Side-chain changes in a minibinder designed against RadC

The target is the DNA repair protein RadC from Lactobacillaceae, possibly a single domain of it: MKKMAKRVSCVSVKLVKEGGFLYKDRVCDTSLSAYDLFAKIIEDKPDEHLIVACLNTKSEPVNVSIISIGSVTEAQVFARSVIRNALLSNSTSVIIAHNHPSGDPTPSKQDINFTKELKQACEYMRIRFFDHLIIGSSGKFISLREQREEIFI

The starting design is a 66-residue minibinder: SDREEELRFARYMLALAQRGRTSLRRELAAAQRQGPSSGRDKQIRFLRQHLAGAALRIAKYREILQ

The predicted pose of the binder on its target:
Amino acid sequence: MKKMAKRVSCVSVKLVKEGGFLYKDRVCDTSLSAYDLFAKIIEDKPDEHLIVACLNTKSEPVNVSIISIGSVTEAQVFARSVIRNALLSNSTSVIIAHNHPSGDPTPSKQDINFTKELKQACEYMRIRFFDHLIIGSSGKFISLREQREEIFI
Amino acid sequence: SDREEELRFARYMLALAQRGRTSLRRELAAAQRQGPSSGRDKQIRFLRQHLAGAALRIAKYREILQ
Repeated sequence: MKKMAKRVSCVSVKLVKEGGFLYKDRVCDTSLSAYDLFAKIIEDKPDEHLIVACLNTKSEPVNVSIISIGSVTEAQVFARSVIRNALLSNSTSVIIAHNHPSGDPTPSKQDINFTKELKQACEYMRIRFFDHLIIGSSGKFISLREQREEIFI
Repeated sequence: SDREEELRFARYMLALAQRGRTSLRRELAAAQRQGPSSGRDKQIRFLRQHLAGAALRIAKYREILQ
């Protein structure tokens, strides 16, 4: 049986603003300023959340978005989402964070591997990958730029 | 208003930093009671670093709230 004509949708792609907040530091260029950007959003979450901030050329965050809830072990899937949000923001830099609900910010092997794959993807797209914060509890966090600087060079 | 939102955010972050400082002080005291080891020394250094960060955040948000 021959199928009838296919309806093809015409679409556009854009980021949808769902709210906002004031960021006192304005510039996100240290691990402490990055922690303040993300901490309210994800520090006390009961599941792992991966969040990205897209930065302009002055290192000012223009948006933040939650990329994933649950395990952050499938790096290629989440790297696409990080890069998509940077491109749709016309941003040249990103910084990411995720939380460990255990409260222990020690990076897993999977966290390190994801970070390396995202760095490579960002370099290919000419997006500066500034840092990956791992947020625990009680204000504890680790900056992978600080502890594994070789990944970000 | 933006000012009201700024104050609510600052109150939240101040409380978070104060709770964190209390917990970090307790963890540091517990670590200091352990026997010497390189693992303990790394833990103490880490806890002191984050206590210093908590102090900076407390001062920052107290100033905003004045």

The site on the target includes a helical stretch bearing Leu32, Tyr35, Asp36 and Lys40, and a strand bearing Lys140, Phe141 and Ile142. Loops contribute the nonpolar Leu22 and Pro105 and the charged Lys24, Asp25, Glu43 and Asp44. All structures are modeled, and every effect on binding is an estimate that has not been checked by experiment. Each trial modifies the running best and is compared with it. At first this is the starting design, which cannot be placed reliably on the target.

Trial 1 combines His50Pro and Lys60Arg in the binder's second helix, and the predicted effect is negative. Neither design docks clearly enough for contacts to be assigned. Proline tends to disrupt helices, but its effect cannot be separated here from that of the arginine.

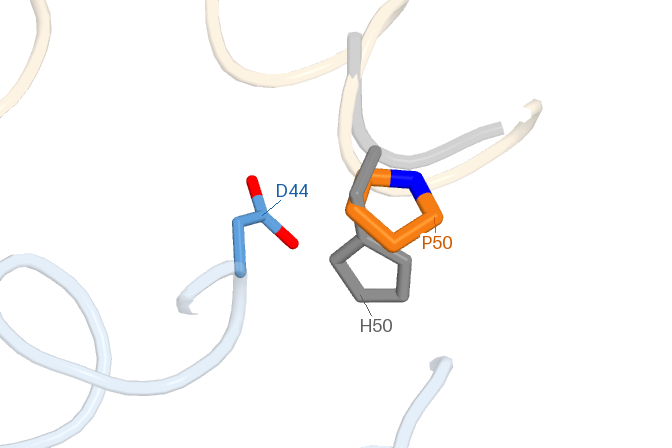
His50Pro near target Asp44, with the old binder overlaid on the new pose, the old side chain in gray, the new in orange and target residues in blue. Throughout, dashed lines are the polar contacts of just the one model drawn; the text follows the consensus of the predictions, so the two can differ.

Trial 2, Tyr61Asn in the second helix, is expected to reduce affinity. A large aromatic side chain gives way to a short amide that is less suited to a helix. The binding mode remains uncertain, so no particular contact accounts for the result.

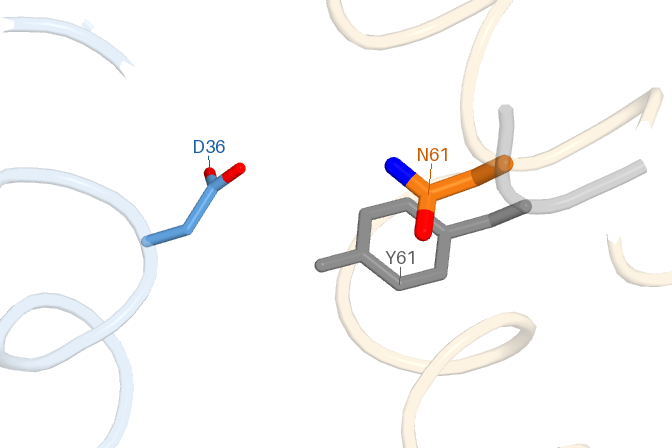
Tyr61Asn, shown with target Asp36.

In trial 3, His50Gln, predicted binding is weaker. Glutamine can still form hydrogen bonds but lacks histidine's flat ring. Without a dependable model of the complex, it is unclear whether that difference is the cause.

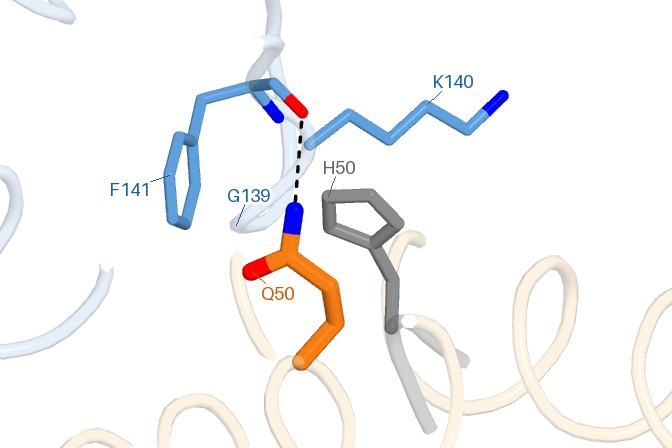
His50Gln, shown with target Gly139, Lys140 and Phe141.

Trial 4 introduces Met13Arg in the first helix, and predicted affinity decreases. The change puts a positive charge in place of a flexible nonpolar side chain. The binder's position is still unresolved, leaving no contacts to interpret.

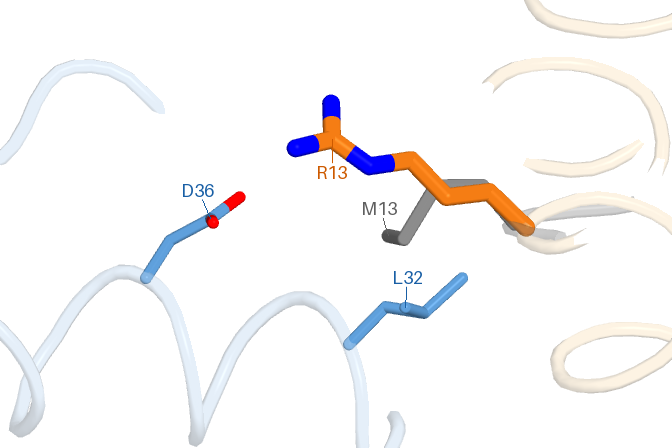
Met13Arg near target Leu32 and Asp36, with the old binder overlaid on the new pose.

Trial 5, His50Trp, is predicted to weaken binding. The larger ring system does not settle the binder on the target, which suggests that aromatic bulk at this position is not sufficient in the starting design.

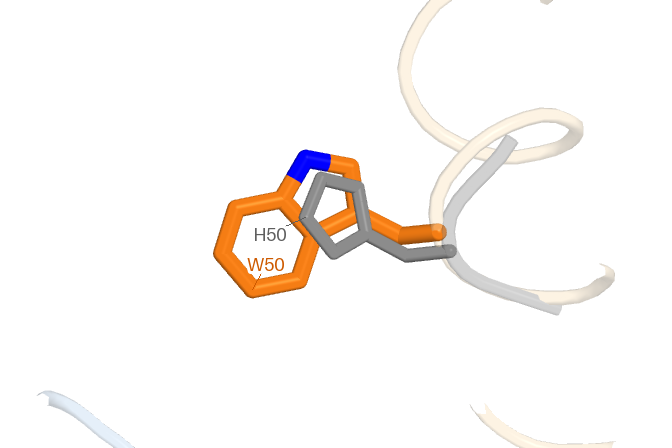
His50Trp, with the old binder overlaid on the new pose and no target residue near enough to draw.

For trial 6, Tyr61Gln, the predicted effect is negative. Contacts again cannot be assigned. Glutamine suits a helix better than asparagine, yet both fare worse than tyrosine, so the loss of the phenolic ring may be the common cause.

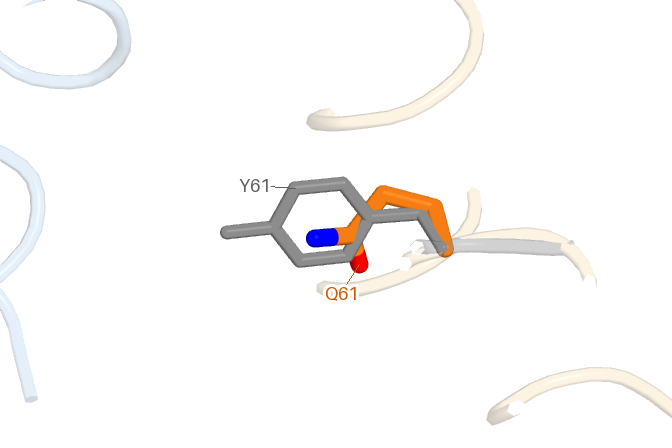
Tyr61Gln, with the old binder overlaid on the new pose and no target residue within drawing range.

Trial 7, Gly53Gln in the second helix, is predicted to strengthen binding. The binder now takes a well-defined position, with Gln53 resting against target Leu32 and Phe141. Glycine offers no side chain and makes helices more flexible, so glutamine plausibly both steadies the helix and fills space against these nonpolar residues. This variant becomes the running best.

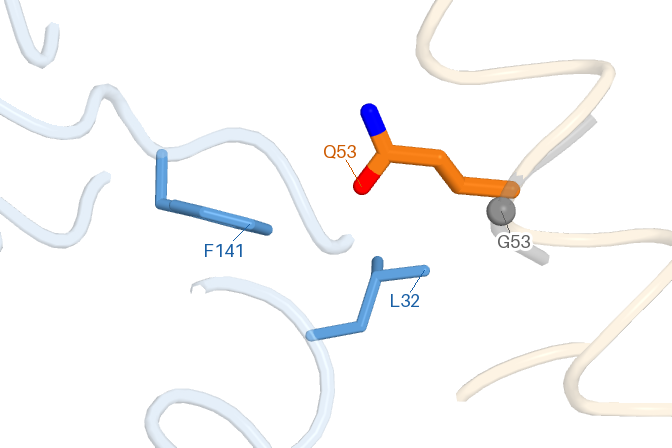
Gly53Gln, shown with target Leu32 and Phe141.

With Phe46Asp in trial 8, predicted affinity decreases. In the running best, this second-helix phenylalanine lies against target Lys140 and Ile142, whereas the variant can no longer be placed reliably. Although aspartate could in principle pair with the lysine, this patch appears to favor a nonpolar partner.

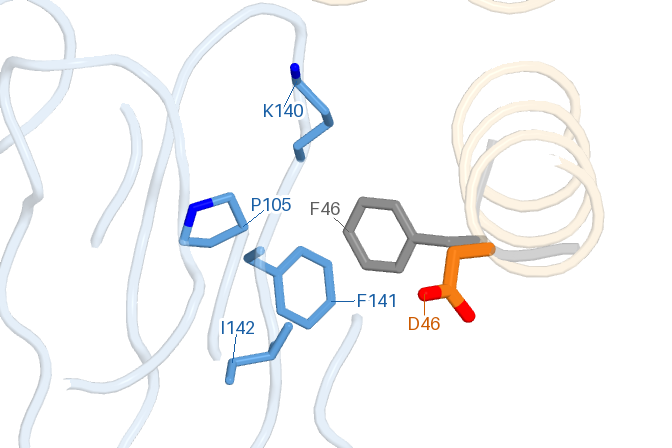
Phe46Asp near target Pro105, Lys140, Phe141 and Ile142, with the variant overlaid on the earlier pose.

Trial 9 pairs Tyr12Glu with His50Phe, and predicted binding is stronger. In the first helix, Tyr12 lies against target Lys40 and hydrogen-bonds to Glu43, while its replacement, Glu12, forms a salt bridge with Lys40. In the second helix, His50 touches target Lys140 and Phe141 and hydrogen-bonds to the Phe141 backbone. Phe50 gives up that bond and covers target Pro105, Lys140 and Ile142, whose hydrocarbon surfaces suit a nonpolar ring.

Other contacts shift as well. Binder Glu6 now meets target Lys24, binder Phe9 meets target Asp36, and binder Met13 moves from target Asp36 to Lys40. The binder's Leu16 and Phe46 lose contact with target Glu43 and Lys140, respectively. The gain may come from the charge pair, the nonpolar burial or both, and the two changes are carried forward together.

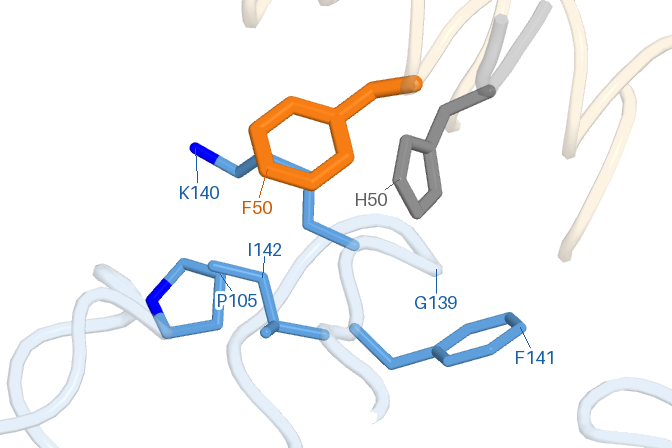
His50Phe, shown with target Pro105, Gly139, Lys140, Phe141 and Ile142.

Trial 10 combines Lys60Arg and Tyr61Lys, and is expected to reduce affinity greatly. In the running best, Lys60 forms salt bridges with target Asp25 and Asp36, while the adjacent Tyr61 leans on Asp36 and hydrogen-bonds to it. The variant has no clear binding mode. Extra positive charge therefore seems a poor substitute for this particular arrangement, although the trial does not separate the two changes.

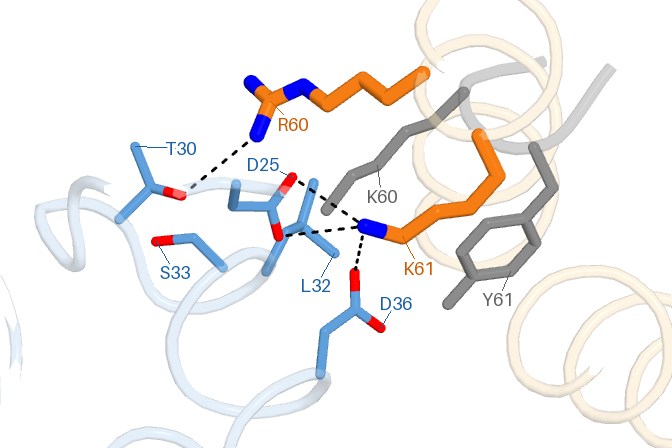
Lys60Arg and Tyr61Lys, shown with target Asp25, Thr30, Leu32, Ser33 and Asp36.

In trial 11, Lys60Arg is made alone, and predicted binding is much weaker. Even with Tyr61 retained, replacing the lysine that links target Asp25 and Asp36 leaves the binder's placement uncertain. Because the charge is conserved, shape is the likely cause: lysine's compact ammonium group may fit between the carboxylates better than arginine's broad, flat guanidinium.

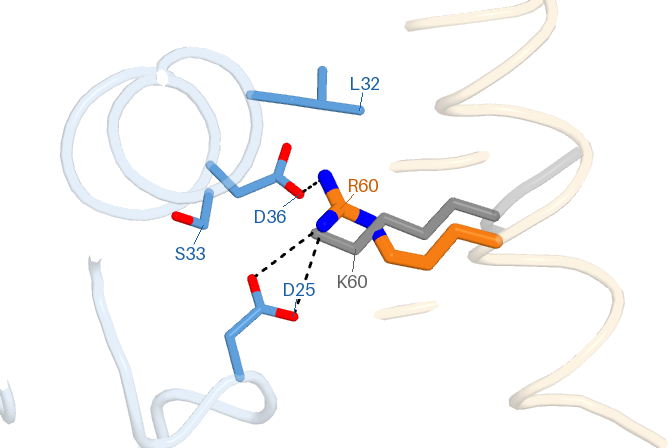
Lys60Arg, shown with target Asp25, Leu32, Ser33 and Asp36.

Trial 12, Glu6Leu in the first helix, leaves predicted affinity essentially unchanged. Both side chains sit against target Leu22 and Lys24, suggesting that the contact depends little on glutamate's charge. The running best keeps Glu6.

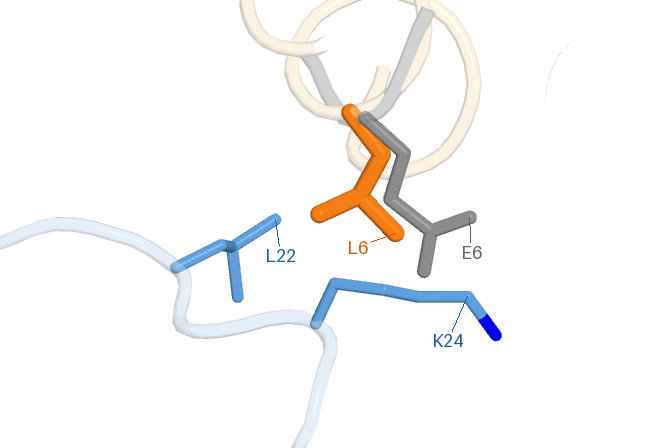
Glu6Leu, shown with target Leu22 and Lys24.

Trial 13, Leu16Lys in the first helix, is expected to enhance affinity. Leu16 has no persistent partner on the target in the running best, whereas Lys16 forms a salt bridge with target Asp44. The longer, positively charged side chain apparently brings an idle position within reach of an acidic loop. The change joins the running best.

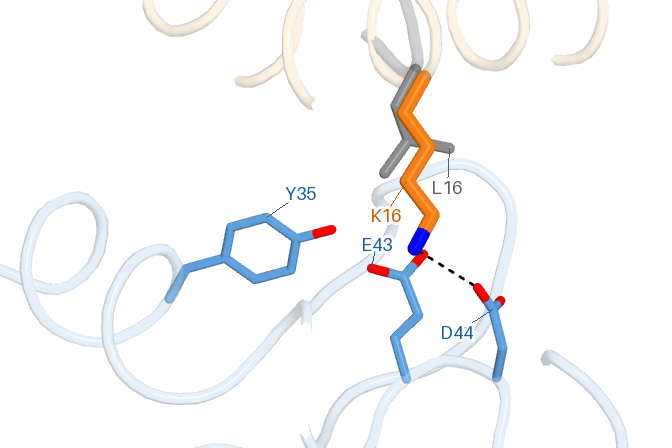
Leu16Lys, shown with target Tyr35, Glu43 and Asp44.

Trial 14 repeats Glu6Leu with Lys16 now present, and the predicted effect is about neutral. Leucine again preserves the contacts that glutamate makes with target Leu22 and Lys24, with no evident benefit from its greater hydrophobicity. The change is not retained.

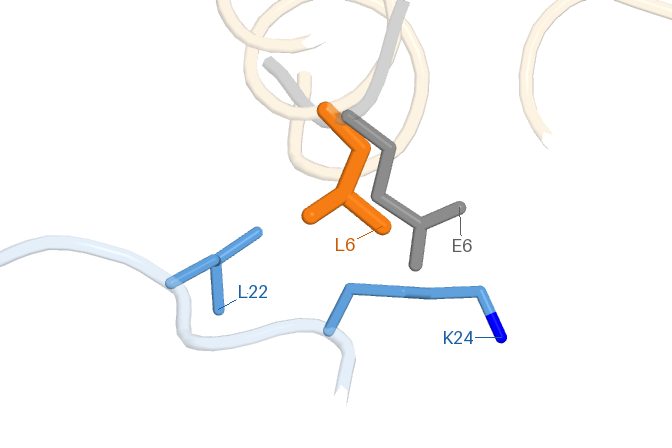
Glu6Leu, with target Leu22 and Lys24 alongside.

In trial 15, Phe9Gln and Glu27Arg, both in the first helix, are together predicted to weaken binding. Binder Phe9 lies across target Asp36 and Lys40, but Gln9 only grazes target Leu22 and Lys40. Binder Glu27 forms a salt bridge with target Lys140, while Arg27 puts a like charge beside that lysine. The hydrogen bond from binder Glu5 to the target Leu22 backbone also disappears, as does the contact of binder Met13 with target Lys40. Looser packing and charge repulsion could each contribute.

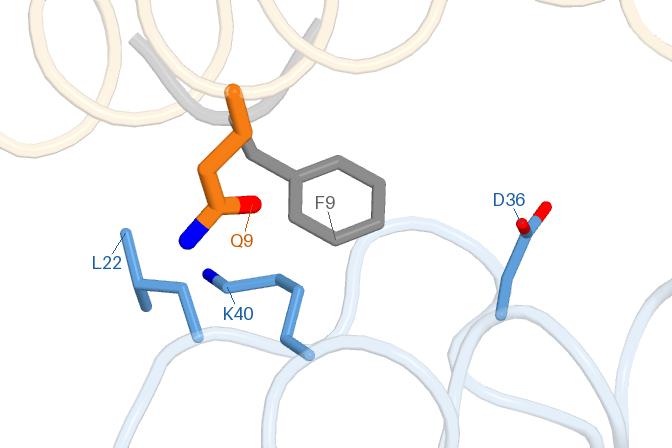
Phe9Gln, shown with target Leu22, Asp36 and Lys40.

Trial 16 combines Asp2Glu and Lys60Arg, and predicted affinity decreases sharply. At the start of the first helix, either acidic residue touches target Leu22. Binder Arg60 keeps the salt bridge to target Asp25, but loses the one to Asp36 and comes close to the positive charge of target Lys24. Binder Glu6 and Met13 also separate from target Leu22 and Lys40, respectively. Given its effect alone in trial 11, Lys60Arg is the more likely cause.

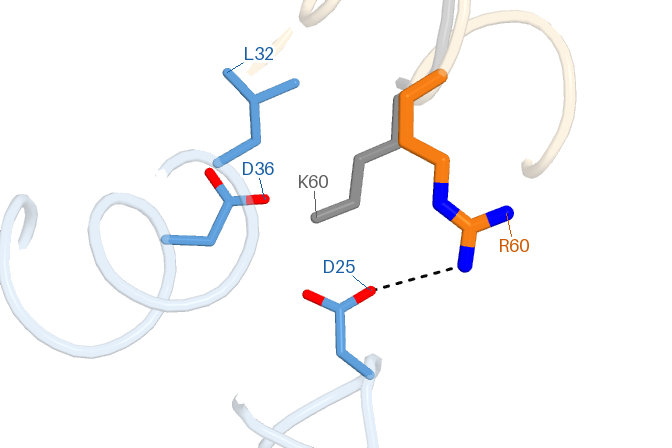
Lys60Arg, shown with target Asp25, Leu32 and Asp36.

The best design overall comes from trial 13 and carries Tyr12Glu, Leu16Lys, His50Phe and Gly53Gln. Its modeled interface is well defined, and its predicted binding is much stronger than that of the starting design. Its sequence is: SDREEELRFAREMLAKAQRGRTSLRRELAAAQRQGPSSGRDKQIRFLRQFLAQAALRIAKYREILQ

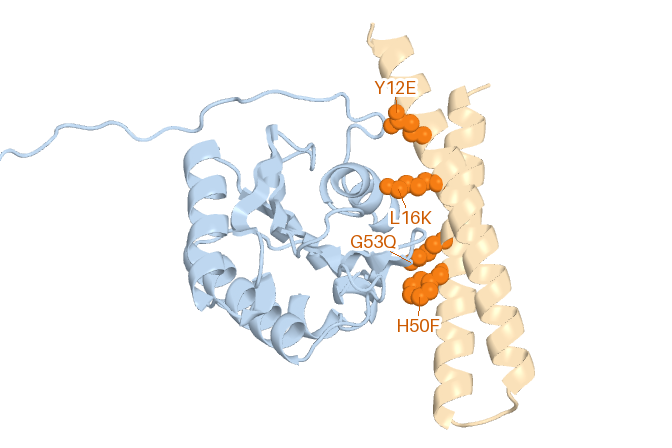
The final complex, with the target in pale blue, the binder in pale orange and the side chains that differ from the start as orange spheres.

Against this target, the predictions favor a second helix that covers nonpolar surface and also engages a pair of aspartates. Phenylalanines at binder positions 46 and 50 cover the patch around target Ile142. Binder Gln53 lies against target Phe141 and, in the final model, hydrogen-bonds to its backbone, while binder Arg57, never varied, rests on target Leu32 and Tyr35. Position 60 favors lysine to bridge target Asp25 and Asp36, supported by tyrosine at 61.

On the first helix, the predictions favor complementary charges: binder Glu12 opposite target Lys40, binder Lys16 opposite target Asp44, and binder Glu27 opposite target Lys140. The binder's Phe9 and Met13 add nonpolar contact with target Lys40, and position 6 accepts glutamate or leucine. The clearest change to avoid is arginine at 60, conservative as it looks. The predictions also disfavor aspartate at 46, glycine at 53 and the combination of Gln9 with Arg27, along with, in the starting design, arginine at 13, an amide at 61, and proline, glutamine or tryptophan at 50.